Our target was a YhbY family RNA-binding protein from an Archaeoglobi archaeon.

Target sequence: MLRLCNTMNAIHSKPHVQIGKAGLSEGVIEEIKRQLEDRKVIKIRFMKSIAKKREVVDDLVREIAIRTGCEVEDIRGRTAVIRKVKKEV

Starting minibinder: NEEEEELSEKELLKFIKFFFNDVKEIVEELIEDPEEANYLTSKDMKKIKKDSEELIKMAEKYKNDKKMRKSIRRLRIILRTLLIIRRRQ

Predicted structure:
């Protein structure tokens, strides 16, 4: 059973960031970082123009994880849910 | 108990609405481009089925409510449509 949490809210929401033909520019990465800081968990949608195959979706999500330091919670279709990693003290 | 959190009827209707819209968009994309790359994996389909079953199970508490019954009927219809389209691919 899915737990009610920030991830469940993100899955069942409109995308917070949409990524199109421009791809993962520095501007897009900064927007993702900003949204993660504001919301902790966000939903990303990849437009068909940049991600026709699942392999491309997976590669884009992996690159986002590397460049933002996030955790990937869910990938389905052309969407991904990612969360901010808490800094350990 | 901490294993499950109760959703209010209003919250559940909202989750079902967004879930329905997500599946509807997938259906529309598959109808529009039947030759698409197979971006929707079998794991994605399992997640969609699992989430729908959980939402329907949660909705049992509100089965006497006409709004809830209509929302669940719409959800079942769009899910069946997705499964039929997916099988043809």
């Amino acid at each position: 059973m899915l737990r009610l949490c920030n991830t469940m809210n993100a899955i069942h929401s409109k995308p917070h960031v949409q990524i199109g033909k421009a791809g993962l520019s520095e501007g897009v990465i900064e927007e993702i970082k900003r949204q993660l800081e504001d919301r902790k968990v966000i939903k990303i949608r990849f437009m068909k123009s940049i991600a026709k195959k699942r392999e491309v979706v997976d590669d884009l999500v992996r690159e986002i994880a590397i460049r933002t330091g996030c955790e990937v919670e869910d990938i389905r279709g052309r969407t991904a849910v990612i969360r901010k990693v808490k800094k350990e003290v | 108990n901490e294993e499950e959190e109760e959703l209010s009827e209003k919250e559940l209707l909202k989750f079902i609405k967004f879930f329905f819209n997500d599946v509807k968009e997938i259906v529309e994309e598959l109808i529009e481009d039947p030759e698409e790359a197979n971006y929707l994996t079998s794991k994605d389909m399992k997640k969609i089925k699992k989430d729908s079953e959980e939402l329907i199970k949660m909705a049992e508490k509100y089965k006497n409510d006409k709004k809830m019954r209509k929302s669940i009927r719409r959800l079942r219809i769009i899910l069946r449509t997705l499964l039929i389209i997916r099988r043809r691919q």

Every structure and binding effect that follows was computed, not measured.

## Mutant 1: D22P and E29M

We began in the binder's first helix, where Asp22 formed a salt bridge with target Lys43, and Glu29 with target Arg45 and Arg78. Applied together, D22P and E29M yielded a far looser predicted binder. No reliable pose emerged. Both swaps removed negative charge, and proline may also have distorted the helix.

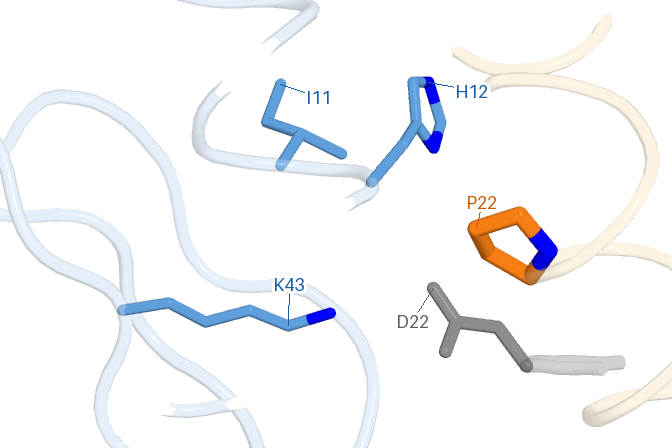
D22P near target Ile11, His12 and Lys43, with the old side chain gray, the new one orange and target residues blue. Each close-up shows one of several predicted models, with close polar atoms joined by dashes; only those that persist from model to model count as bonds in the text.

## Mutant 2: E4Q and K47R

Binder Glu4, in a loop, had no lasting partner. Lys47, in the second helix, paired with target Asp74, hydrogen-bonded to the Ile75 backbone and leaned on Arg76. With E4Q and K47R present, the modelled hold loosened. The pose was uncertain; perhaps arginine's broader tip fitted poorly, though neither swap was tested alone.

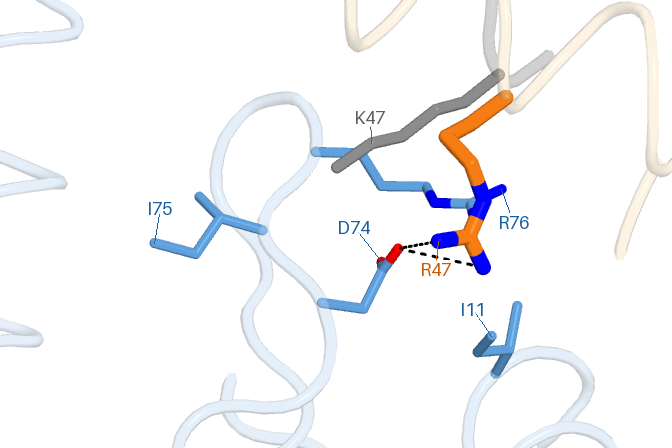
K47R beside target Asp74, Ile75 and Arg76.

## Mutant 3: D33W and E54D

The binder's loop residue Asp33 made a salt bridge to target Lys48, while second-helix Glu54 touched target Leu2. With D33W and E54D in place, the binder was predicted to underperform the current lead, still our starting design. It could not be placed confidently, but the lost charge at 33 was a plausible cause.

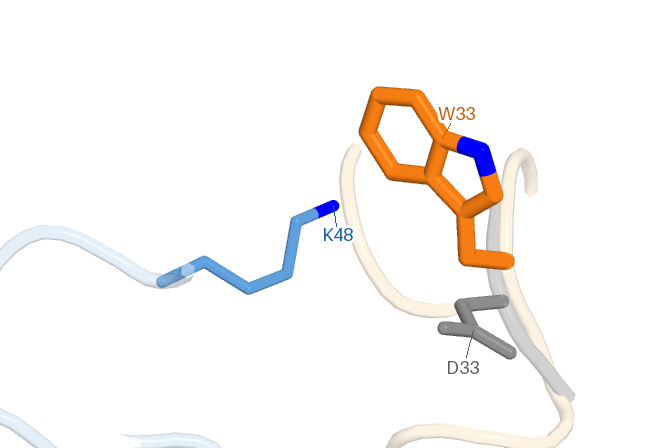
D33W beside target Lys48.

## Mutant 4: E29R and D44Y

Binder Glu29 paired with target Arg45 and Arg78. Asp44, in the second helix, bridged to target Arg54, rested against Arg76 and hydrogen-bonded to the Gly77 backbone. The E29R and D44Y mutant's affinity was estimated to be far lower than the current lead's. Its contacts were unresolved, but trading two acids for a positive charge and a bulky ring probably suited those arginines badly.

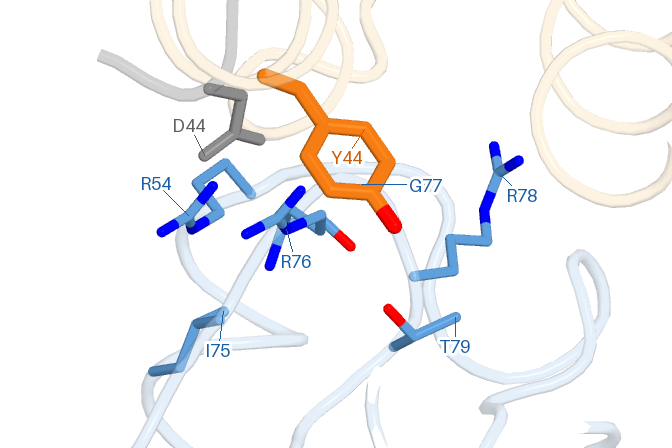
D44Y, laid onto the earlier pose, near target Arg54, Arg76 and Gly77.

## Mutant 5: N38S and E54D

Here we examined N38S, where a binder loop grazed target Arg54, with E54D, next to target Leu2. Predicted binding was essentially unaffected, and the current lead stayed. Ser38 brushed target Lys52, Lys53 and Arg54, and binder Asp54 still reached Leu2. That tolerance suggested D33W had been the trouble in mutant 3.

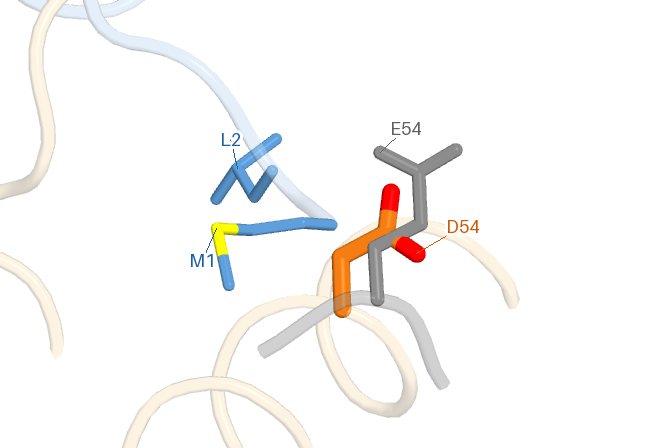
E54D beside target Met1 and Leu2.

## Mutant 6: D33A and Y39W

In that same binder loop, Asp33 paired with target Lys48, and Tyr39 lay against target Lys53, Gly77 and Arg78. Following D33A and Y39W, the design was predicted to bind more weakly. There was no trustworthy pose. Losing Asp33 had again accompanied a decline, hinting that its salt bridge mattered.

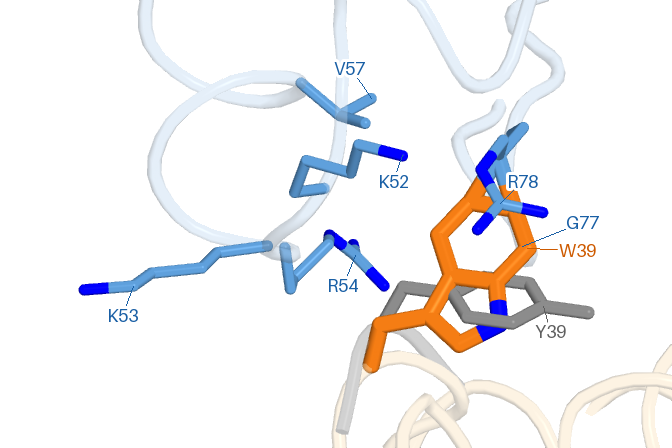
Y39W near target Lys53, Gly77 and Arg78.

## Mutant 7: A37G

Binder Ala37, also in that loop, made no consistent contact. A37G, applied alone, yielded a looser predicted binder. With no dependable pose, contacts could not explain this, though glycine may have made the loop too flexible.

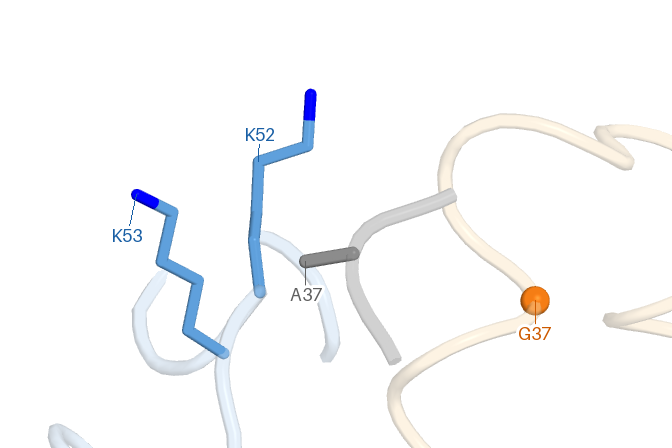
A37G, laid onto the earlier pose, near target Lys52 and Lys53.

## Mutant 8: F18Y and E25I

In the binder's first helix, Phe18 covered target His12, Ser13 and Lys14, and Glu25 paired with target Arg45. Once F18Y and E25I were present, the modelled hold tightened greatly, and this became the current lead.

Tyr18 kept the same neighbors, while Ile25 only grazed Arg45. Binder Asp22 now bridged to that arginine, and binder Glu36 to target Lys52. The rearranged charge pairs may have helped, but neither swap could be credited alone.

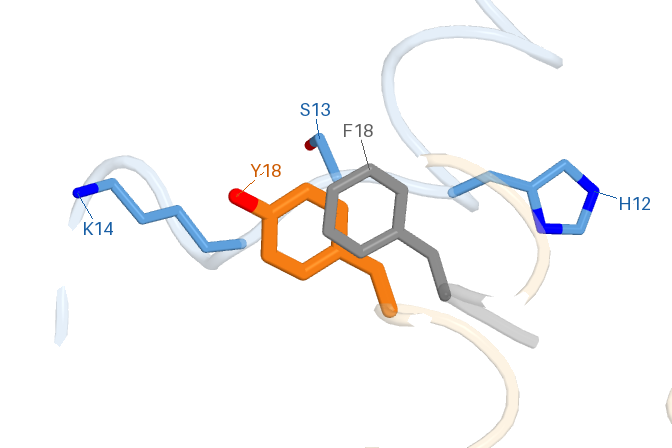
F18Y beside target His12, Ser13 and Lys14.

## Mutant 9: E5V and R87A

Glu5, in the binder's opening loop, skimmed target Arg3, and Arg87, in its third helix, had no regular partner. With E5V and R87A in place, the binder appeared to match the current lead in predicted binding, so neither was kept. Val5 met target Cys5, apparently to little effect, and Ala87 stayed out of the interface.

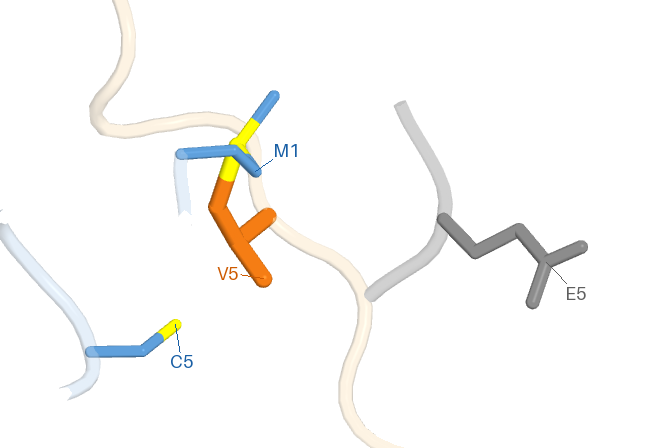
E5V near target Met1 and Cys5, with the old binder laid onto the new pose.

## Mutant 10: L7Y and F19T

The binder's loop residue Leu7 touched target Leu4, and first-helix Phe19 sat against target His12. The L7Y and F19T mutant's affinity was estimated to be higher than the current lead's, and both swaps were carried forward.

Tyr7 lay against target Met8 and hydrogen-bonded to Asn9, while Thr19 hydrogen-bonded to target His12. Hydroxyl groups plausibly suited this partly polar target helix, although their separate contributions remained unknown.

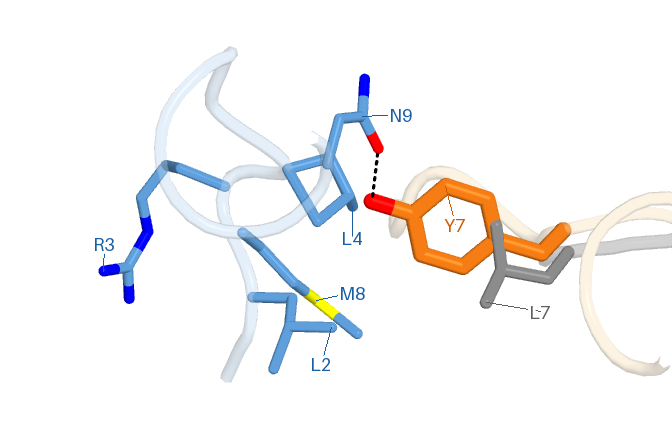
L7Y near target Leu4, Met8 and Asn9.

## Mutant 11: Y18D

Next we examined Y18D, replacing the binder ring that rested on target Ser13 and Lys14. Predicted binding was sharply diminished. Asp18 touched target His12 instead, binder Phe15 lost its contact with that histidine, and Thr19 lost its hydrogen bond to it. Binder Tyr7 also left target Met8. The ring seemed to keep this whole patch seated.

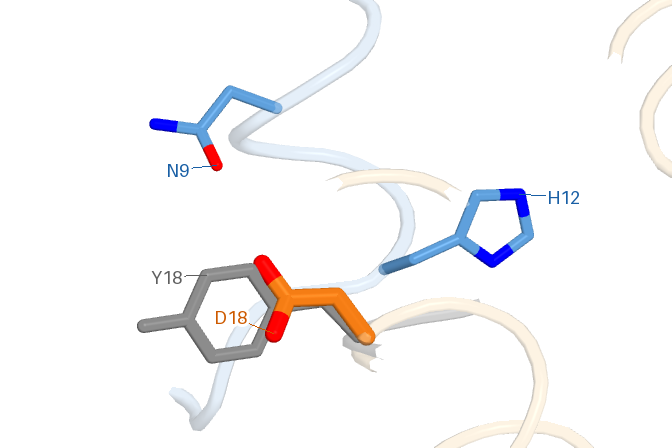
Y18D near target Asn9 and His12, with the old binder laid onto the new pose.

## Mutant 12: E29N and E36R

Binder Glu29 now paired with target Arg78, and loop residue Glu36 with target Lys52. Following E29N and E36R, the design was expected to bind far more weakly. No convincing pose was found. Removing both acids and adding a positive charge probably worked against this basic surface.

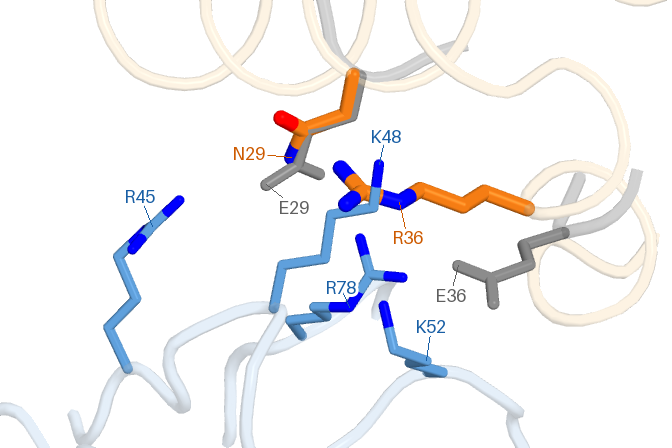
E36R and E29N, laid onto the earlier pose, near target Arg45, Lys48, Lys52 and Arg78.

## Mutant 13: E32R and L55H

Glu32, in the binder's first helix, just reached target Lys48, and Leu55, in the second, touched target His12. Together, E32R and L55H yielded a much looser predicted binder. Arg32 found no stable partner, while His55 still met His12. These modest changes explained little; charge repulsion or the loss of a hydrophobic leucine might have been responsible.

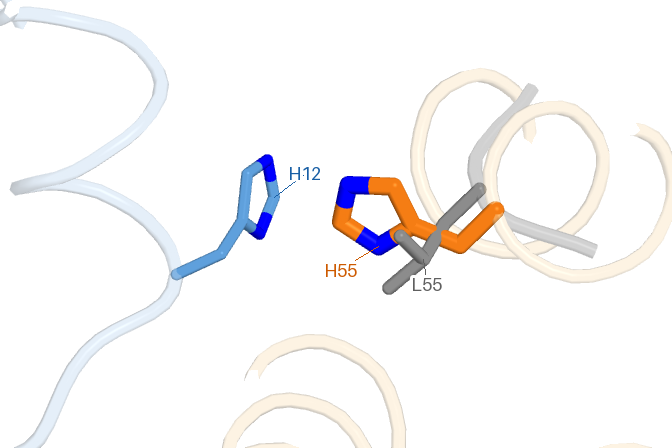
L55H beside target His12.

## Mutant 14: Y39W

Binder Tyr39 still lay against target Lys53, Gly77 and Arg78. With Y39W as the only swap, the modelled hold tightened, and this became the current lead.

Trp39 kept those partners, while binder Asn38 gained contact with target Lys53 and a hydrogen bond to the Arg54 backbone. The larger ring may have settled the loop. This also cast suspicion on D33A in mutant 6, although the background had since changed.

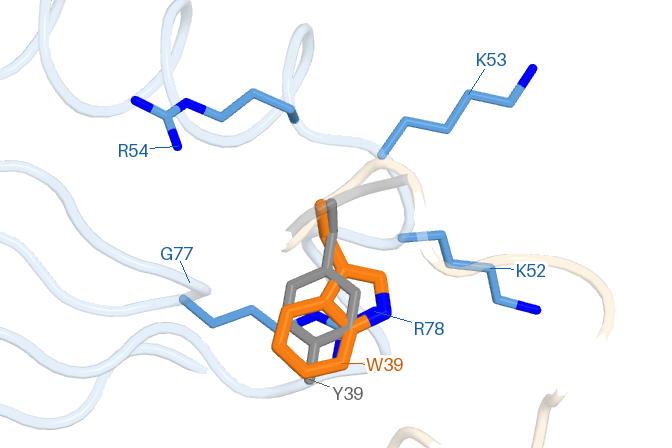
Y39W among target Lys53, Arg54, Gly77 and Arg78.

## Mutant 15: S52T

Ser52, in the binder's second helix, had no persistent target contact. With S52T in place, the binder was predicted to fall far short of the current lead. Thr52 made no steady contact either, yet binder Tyr7 lost its hydrogen bond to target Asn9, and binder Asn38 lost its recent gains. New contacts, including binder Trp39 with target Val57, apparently did not compensate. The cause was unclear; perhaps the branched side chain disturbed helix packing.

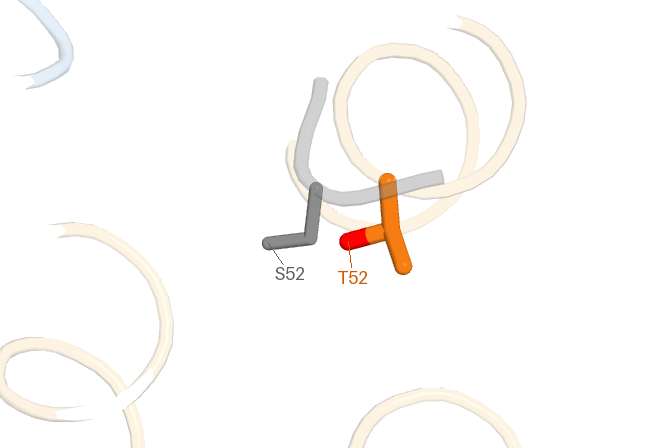
S52T, with no target residue near enough to draw.

## Mutant 16: E36D

By now, binder Glu36 rested against target Lys53. The E36D mutant's affinity was estimated to be close to the current lead's, and the swap was not kept. The shorter Asp36 only brushed Lys53, suggesting that charge mattered more here than reach.

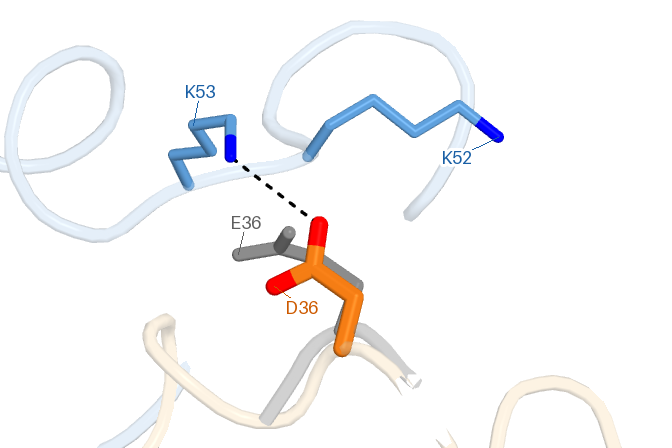
E36D beside target Lys52 and Lys53.

## Mutant 17: D44Y

Here we examined D44Y alone, at the binder aspartate engaging target Arg54, Arg76 and Gly77. Computed binding was greatly diminished. Tyr44 merely grazed Arg54, with the salt bridge and backbone hydrogen bond gone, and binder Asn38 and Thr41 lost contacts with that arginine too. Consistent with mutant 4, this site seemed to need a small acid.

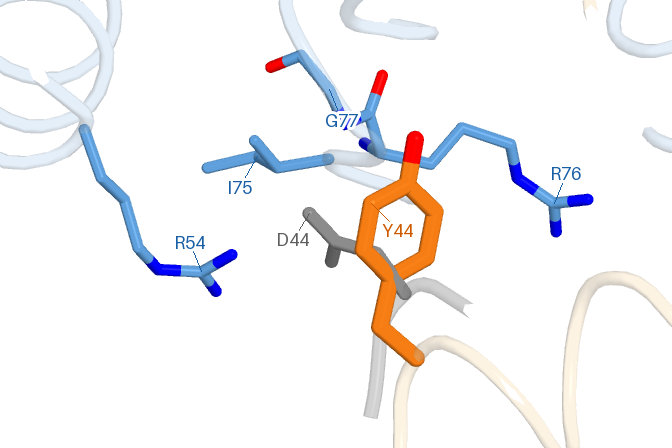
D44Y near target Arg54, Ile75, Arg76 and Gly77.

## Mutant 18: E5I

Glu5, in the binder's opening loop, had no steady partner in the current lead. Following E5I, the design was predicted to bind about as strongly as before, and the swap was dropped. Ile5 touched target Cys5, as valine had, again with no apparent benefit.

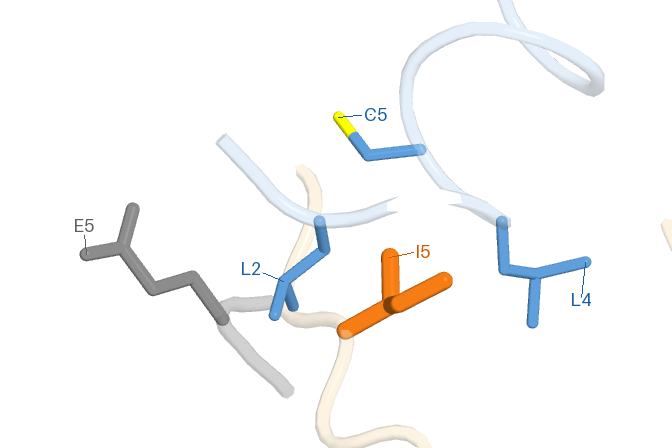
E5I near target Leu2, Leu4 and Cys5.

## What the predictions favored

The best design was mutant 14, carrying L7Y, F18Y, F19T, E25I and Y39W. Its predicted binding was far better than the starting design's, and its interface was modelled with confidence.

Final sequence: NEEEEEYSEKELLKFIKYTFNDVKIIVEELIEDPEEANWLTSKDMKKIKKDSEELIKMAEKYKNDKKMRKSIRRLRIILRTLLIIRRRQ

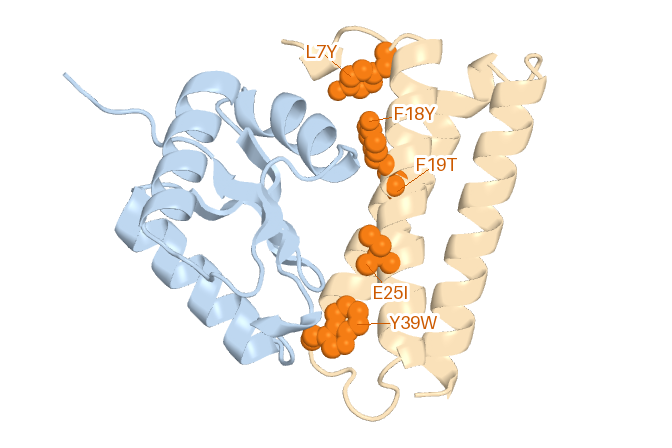
The whole final complex, with the target pale blue, the binder pale orange and side chains changed from the start as orange spheres.

So what did this target want? First, the predictions favored acids facing its lysines and arginines: binder Asp22 at target Lys43 and Arg45, Glu29 at Arg78, Glu32 at Lys48, Asp51 at Arg76 and, most clearly, Asp44 at Arg54. Binder Lys47 supplied the opposite pairing, with target Asp74. Not every acid was needed, since Glu25 gave way to isoleucine.

Second, they favored aromatic rings at binder positions 18 and 39, with tryptophan preferred over tyrosine at 39. Around target Asn9 and His12, they favored a mixture of hydrogen bonds, from binder Tyr7 and Thr19, and hydrophobic contact, from Phe15 and Leu55.

They argued against turning interface acids into arginines, putting an acid at binder position 18 or a bulky ring at 44, and probably against losing Asp33. Extra hydrophobic contact at position 5 bought nothing, while A37G and S52T showed that even small swaps without direct target contact could cost predicted binding.